The target was the bacterial acyl-coenzyme A thioesterase THEM4.

Target sequence: MTLERDNYCFACGKDNPRGLKLDISFDAEKASCEYTVPDDLQGWPKITHGGVISTMLDEMMVWAAAGLQKHVVTAELTIRFKKPLPVGKKISLEARILEDKKRIMTAQAKIFDSKDVYAEASGKLIPA

Starting minibinder sequence: SEKRSYEMTVDFDDRRYTLTAEIEQLGEDDKVVRLKARDENGRPVLPAFFIFLLLDALGFKFS

Predicted complex (target, then binder):
């Protein structure tokens, strides 16, 4: 599978009508995004689908690697679902690279607001 | 805490992938999920589309 950036990415592509449209800011320190999950991405009534949460965390980690000028794919994703995230709620997304080793980067990401952390992730990222 | 493991195969774009999930329940709303995928050559690759499909197939509606 060839990974090429365009505007149709499910997570961050602006032209994908079915996409999440994450607008991600990034630099060498971290990637960050503010987002409100659309109502039609629920799993249980009014609660954000776990797959959506996981996709957002994964994408944030890939963008954190881009801040270090690395093109990566995810080899392993570990997610802790700490608290149900209601759809329609404004949240913050943040990711950082913790270690940059020979063939593996490790990353962290979280979804939170001013009061709660809803989910956390760690990932093993490898060159694309 | 209770750990469970799941494995499935998915055919996508004429390639076969093995997907694994390891789930540990830490509390009523508190769980850890570890996801991996490998293509048919054993290469570790977890495309973003598979994350969504795998969690949906396992019934992770997060409520």
């Amino acid at each position: 599978m060839t990974l090429e950036r365009d505007n149709y990415c499910f997570a961050c592509g602006k032209d994908n009508p079915r996409g999440l449209k994450l607008d991600i800011s990034f630099d060498a320190e971290k990637a960050s995004c503010e987002y409100t999950v659309p109502d039609d991405l629920q799993g249980w009534p009014k609660i954000t689908h776990g797959g959506v949460i996981s996709t957002m965390l994964d994408e944030m980690m890939v963008w954190a690697a881009a801040g270090l000028q690395k093109h990566v794919v995810t080899a392993e994703l570990t997610i802790r679902f700490k608290k149900p995230l209601p759809v329609g709620k404004k949240i913050s997304l943040e990711a950082r690279i913790l270690e940059d080793k020979k063939r593996i980067m490790t990353a962290q990401a979280k979804i939170f607001d001013s009061k709660d952390v809803y989910a956390e992730a760690s990932g093993k990222l490898i060159p694309a | 805490s209770e750990k469970r493991s799941y494995e499935m195969t998915v055919d996508f774009d004429d390639r076969r992938y093995t997907l694994t999930a390891e789930i540990e329940q830490l509390g009523e709303d508190d769980k850890v999920v570890r996801l991996k995928a490998r293509d048919e050559n054993g290469r570790p690759v977890l495309p973003a589309f598979f994350i969504f499909l795998l969690l949906d197939a396992l019934g992770f509606k997060f409520s």

All structures and outcomes described here were predicted computationally, and binding was never measured.

The first candidate carried the binder substitutions Val32Thr, Phe52Met and Leu55Met, and was predicted to bind about as tightly as the starting design, which remained the parent sequence. In the binder's helix, Met52 exchanged target His49 for Val52, while Met55 reached target Phe81. Thr32, however, only grazed target Arg80, and binder Asp56 lost its hydrogen bond to target His49, so gains and losses may have cancelled.

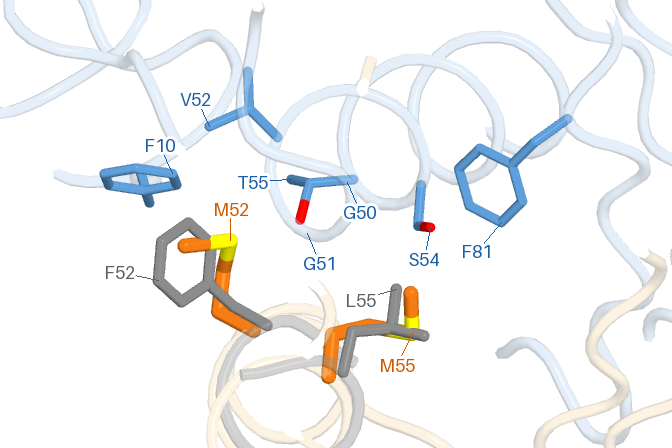
Phe52Met and Leu55Met near target Gly51, Val52 and Phe81, with old side chains in gray, new ones in orange and target residues in blue. The close-ups each come from a single predicted structure, whose polar contacts are dashed; some don't hold up in repeat predictions, and the text doesn't count them.

Phe12Met, Asp30Met and Ser63Met were together predicted to destabilize the complex and were discarded. Binder Phe12 had made no stable target contact, but Asp30 had formed a salt bridge with target Arg80, and Ser63 a hydrogen bond with target Trp44. No reliable binding mode emerged, possibly because methionine supplies neither a charge nor a hydroxyl group.

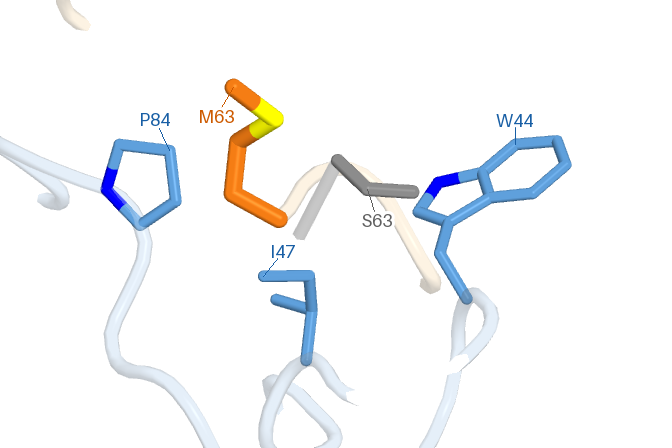
Ser63Met beside target Trp44, Ile47 and Pro84.

With Asp29Asn, Lys61Phe and Phe62Asn, predicted binding was essentially unchanged, and the parent sequence was kept. Asn29 still rested on target Pro84. Phe61 gave up the lysine's contacts with target Gly43 and Trp44, and Asn62 left target Phe81 and Pro84, suggesting that this packing by the binder's tail was dispensable.

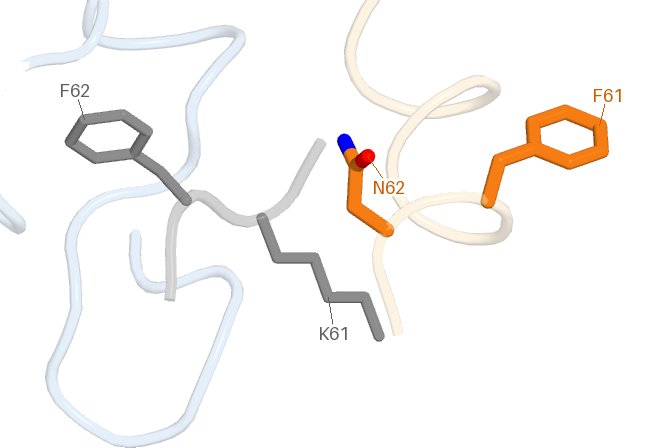
Lys61Phe and Phe62Asn, with the old binder superimposed on the new pose.

A candidate combining Asp29Lys, Val33Leu and Ser63Tyr was expected to be a weaker binder and was set aside. The original residues had contacted target Pro84, Phe81 and Trp44, respectively, and Val33 had also paired its backbone with target Ile79. Leucine favors strands less than valine does, which may have mattered, but the modelled complex was too uncertain to tell.

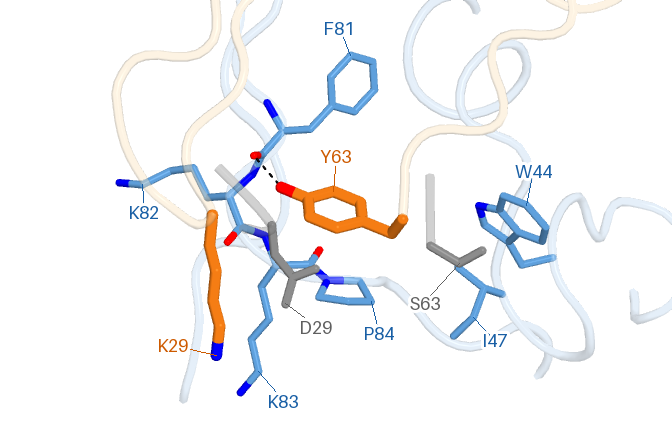
Ser63Tyr and Asp29Lys with target Trp44, Phe81, Lys83 and Pro84.

Val33Asn, Lys36Trp and Arg43Val gave a candidate predicted to bind far more weakly, and none was retained. It could not be placed reliably on the target. Binder Arg43 had only brushed the target's C-terminus, whereas Val33 and Lys36, in the third strand, had lain against target Phe81 and Glu76. A polar asparagine was probably a poor partner for the aromatic ring.

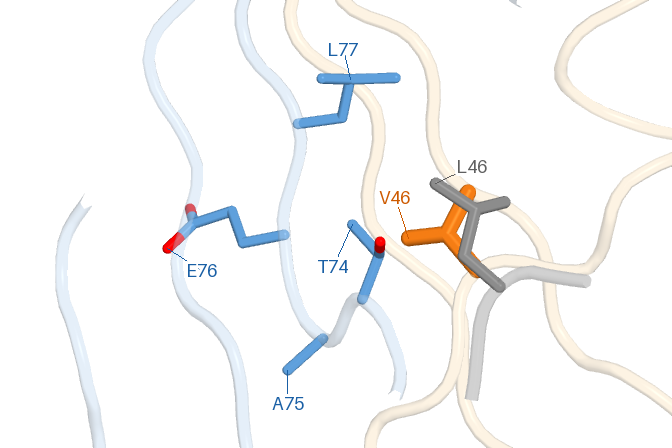
Leu46Val, from the candidate described next, beside target Thr74, Ala75, Glu76 and Leu77.

The combination of Lys31Arg, Leu46Val and Asp56Pro was predicted to leave the stability of the complex much the same and was not adopted. Arg31 and Val46 preserved the backbone hydrogen bonds to target Phe81 and Thr74, which require no particular side chain. Pro56 touched target His49 without the former hydrogen bond, and packing elsewhere was both gained and lost.

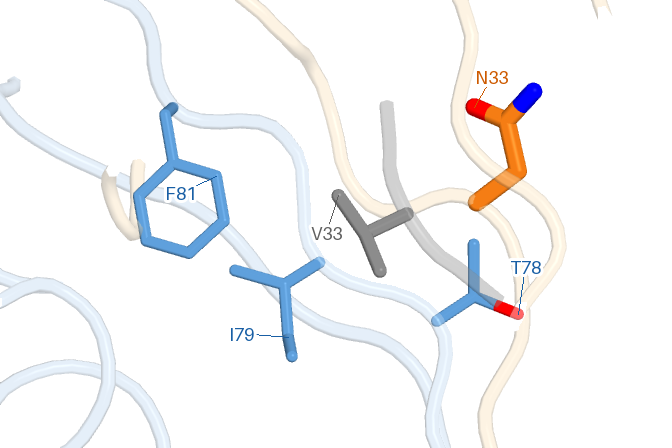
Val33Asn, from the preceding candidate, near target Thr78, Ile79 and Phe81, with the variant superimposed on the earlier pose.

Introducing Tyr17Met, Leu46Gln and Asp56Tyr was predicted to destabilize the complex, so the parent sequence stood. Binder Tyr17 had lacked a lasting target contact, while Leu46 had lain against target Thr74 and Asp56 had bonded to target His49. Without a dependable model of the complex, disruption of these contacts could not be distinguished from an effect on the binder's fold.

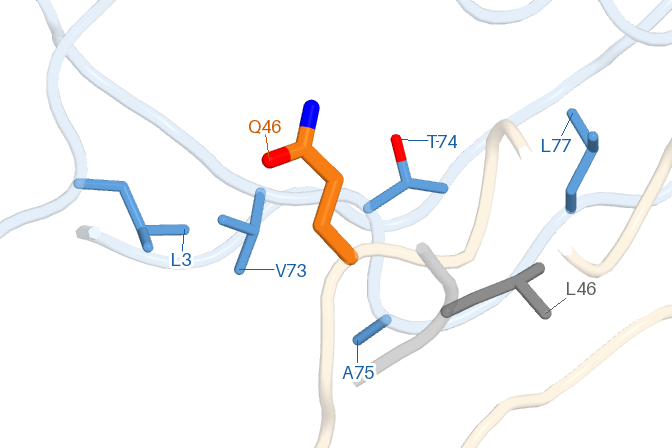
Leu46Gln among target Val73, Thr74, Ala75 and Leu77.

The candidate bearing Tyr17Met, Asp30Ala and Lys31Leu was predicted to bind more weakly and was dropped. Its position on the target was unresolved. Alanine could not maintain the salt bridge to target Arg80, a plausible cause, although the neighboring Lys31, which had paired with target Phe81, changed at the same time.

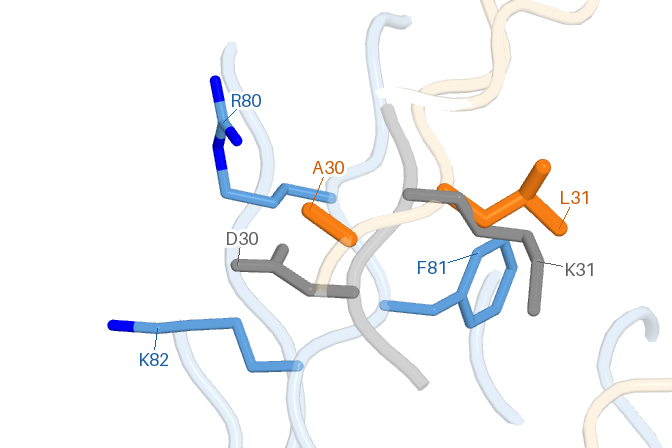
Lys31Leu and Asp30Ala opposite target Arg80, Phe81 and Lys82.

Val33Ala, Leu35Asp and Ser63Asp were predicted to destabilize the complex severely and were not kept. Binder Val33 and Leu35 had formed backbone hydrogen bonds with target Ile79 and Leu77, and Ser63 had engaged target Trp44. No convincing arrangement was found, perhaps because a smaller side chain and an added charge suited this hydrophobic stretch of target strand poorly.

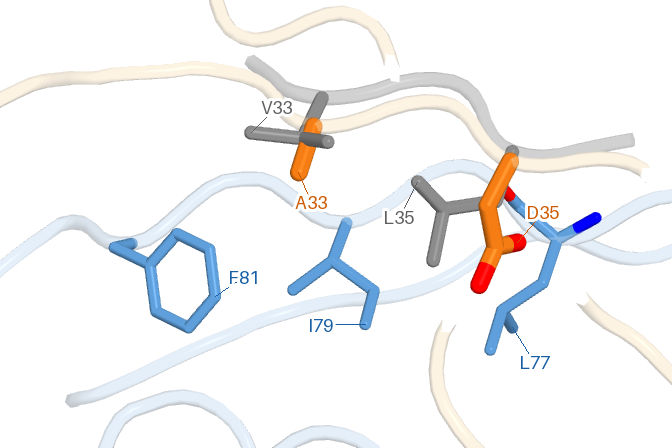
Val33Ala and Leu35Asp along target Leu77, Ile79 and Phe81.

The pair Phe60Leu and Ser63Gln was expected to give a comparable binder, leaving the parent sequence in place. Leu60 no longer reached target Phe81, and Gln63 lost the hydrogen bond and packing with target Trp44, merely skimming Thr48. The original contacts of the tail again appeared to contribute little.

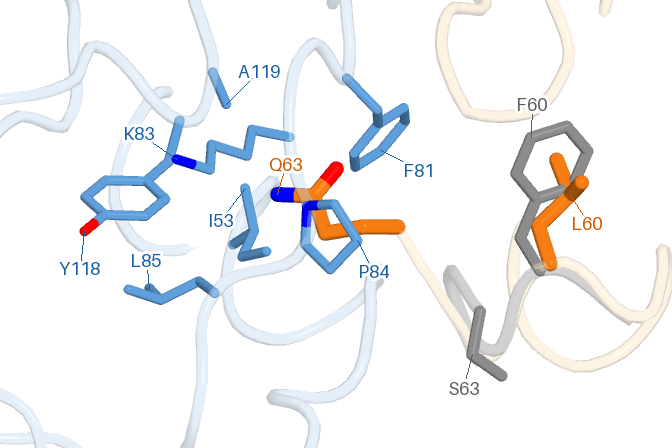
Ser63Gln and Phe60Leu with target Ile53, Phe81 and Pro84, the old binder overlaid on the new pose.

With Leu26Phe, Lys31Gly and Lys61Arg, the design was predicted to bind more weakly and was abandoned. Binder Leu26 had been marginal to the interface, Lys61 had touched target Gly43 and Trp44, and Lys31 had both bonded to and leaned on target Phe81. A flexible glycine may have loosened the binder's strand, although no trustworthy structure was available to show this.

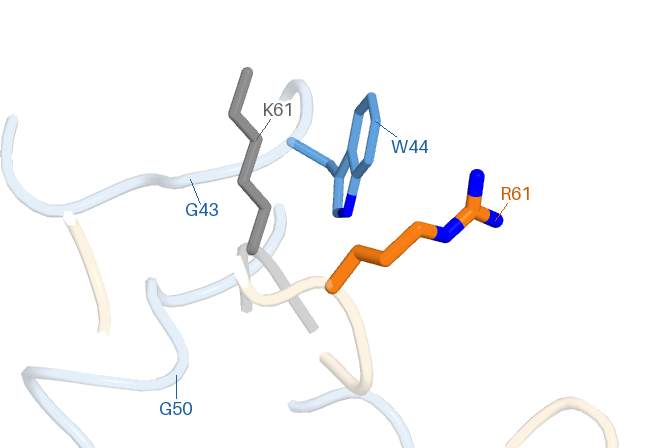
Lys61Arg near target Gly43, Trp44 and Gly50.

Asp29Phe, Phe60Leu and Phe62Gly were predicted to stabilize the complex, and this candidate became the parent sequence. Phe29 lay on target Pro84, while positions 60 and 62 withdrew from target Phe81. Binder Lys61 now met target His49 and formed a backbone hydrogen bond with Gly50; binder Phe52 gained target Phe10, although Asp56 lost its hydrogen bond. An aromatic ring against proline or a more flexible tail could have helped, but neither was tested alone.

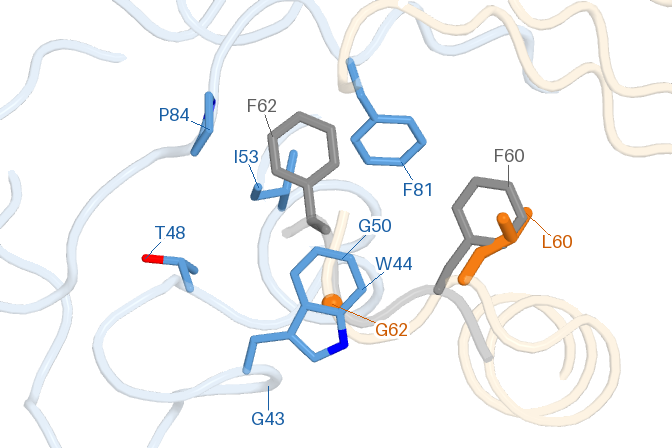
Phe62Gly and Phe60Leu with target Trp44, Gly50, Phe81 and Pro84.

Adding Leu26Asp, Lys31His and Lys61Val was expected to produce a weaker binder, and the substitutions were not carried forward. His31 kept the interactions with target Phe81, and Val61 those with target His49 and Gly50. Asp26 lost only a glancing contact with target Arg80, so the contacts did not explain the decline.

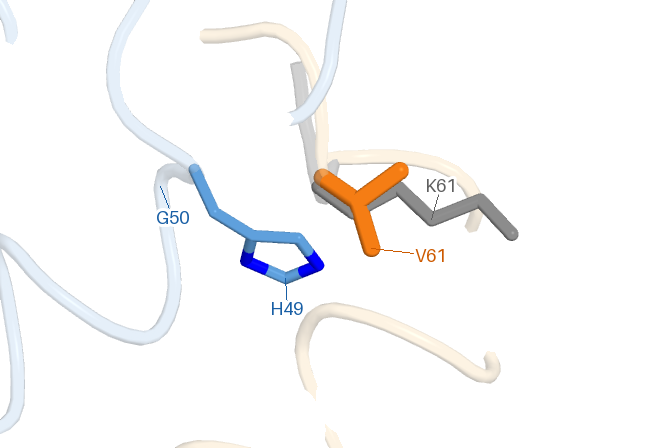
Lys61Val beside target His49 and Gly50.

Phe52Met and Leu55Met then recurred as a pair, and the candidate was predicted to bind far more tightly, becoming the parent sequence. Met55 extended from target Gly50 to Gly51 and Phe81, Met52 retained only target Gly51, and binder Asp56 regained its hydrogen bond to target His49. Flexible, unbranched side chains may have fitted better against these glycines, which leave the target helix's backbone exposed. The same pair had been neutral alongside Val32Thr, so its benefit apparently depended on keeping Val32 or on the intervening substitutions.

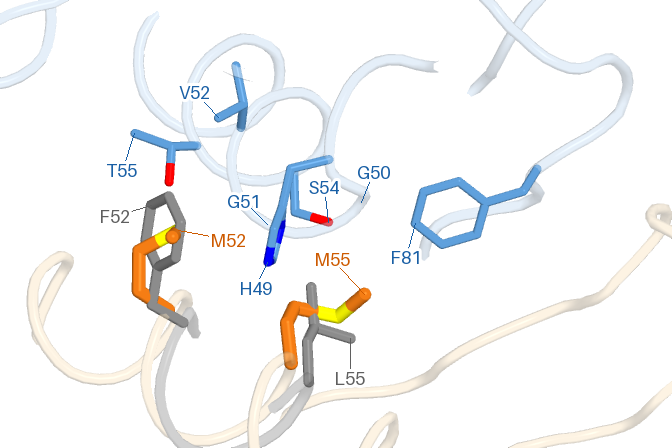
Phe52Met and Leu55Met against target His49, Gly50, Gly51 and Phe81.

Leu35Trp and Leu46Ile were predicted to destabilize the complex greatly and were rejected. Both positions kept their backbone hydrogen bonds, and Ile46 spread onto target Ala75 and Glu76. However, Trp35 rested on target Leu77 instead of Ile79, and binder Phe29 lost target Phe81, Lys82 and Lys83. The bulky indole may have shifted the strand enough to displace the preceding loop.

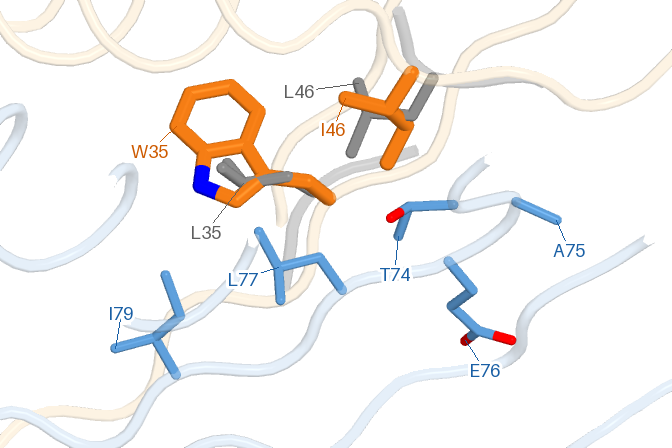
Leu35Trp and Leu46Ile along target Thr74, Glu76, Leu77 and Ile79.

A candidate with Leu26Phe, Phe29Tyr and Leu53Ile was predicted to bind about as tightly as the parent sequence, which it did not replace. Neither Phe26 nor Ile53 engaged the target consistently. Tyr29 kept target Pro84 but not Phe81, Lys82 or Lys83, with no evident net cost.

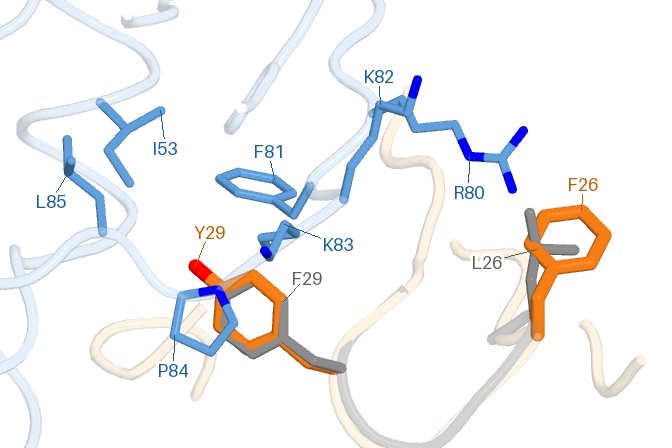
Phe29Tyr and Leu26Phe near target Arg80, Phe81, Lys83 and Pro84.

Glu22Asp, Phe29Tyr and Met55Phe were expected to yield a stronger binder, and all were adopted. Asp22 made no persistent target contact, and Tyr29 covered target Phe81 through Pro84 as phenylalanine had. Phe55 kept the methionine's contacts and added target Ser54. Fuller packing between the target's helix and its Phe81 was the likeliest explanation, although Met55Phe was not isolated.

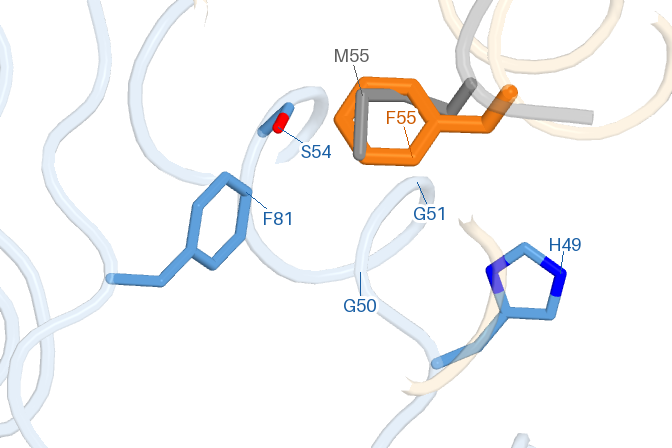
Met55Phe among target Gly50, Gly51, Ser54 and Phe81.

This candidate was the best overall and was predicted to bind far more tightly than the starting design, from which it differed by Glu22Asp, Asp29Tyr, Phe52Met, Leu55Phe, Phe60Leu and Phe62Gly.

Final sequence: SEKRSYEMTVDFDDRRYTLTADIEQLGEYDKVVRLKARDENGRPVLPAFFIMLLFDALGLKGS

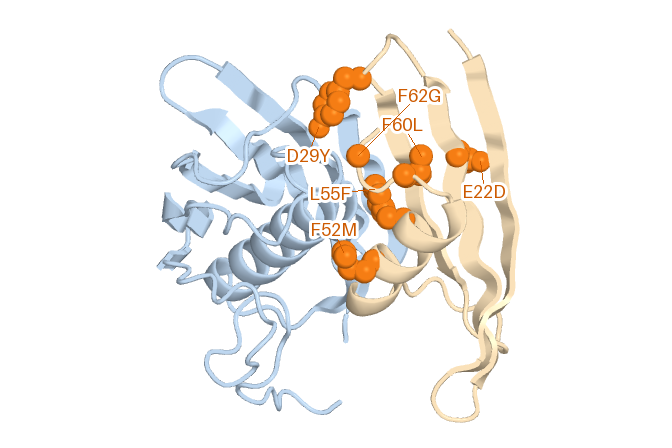
The final complex, with the target in pale blue, the binder in pale orange and side chains that differ from the start as orange spheres.

Taken together, the predictions favored a binder that paired its backbone, through positions 31, 33, 35 and 46, with the target strand from Thr74 to Phe81. They favored lysine or arginine at binder position 31, modest hydrophobic side chains such as Val33 and Leu35, and an acidic residue at 30 opposite target Arg80. Against the target's helix, the preferred binder combination was the unvaried Ile51, methionine at 52, and methionine or phenylalanine at 55 reaching target Phe81. An aromatic residue at 29 over target Pro84 also accompanied improvement, as did smaller residues at 60 and 62 in a tail whose Lys61 bonded to target Gly50.

The predictions argued against replacing binder Asp30 or Val33, placing a charged or very bulky residue at 35, or putting glycine at 31. Each of these occurred only in candidates predicted to bind more weakly, but always alongside other substitutions, so their individual costs remained inferences.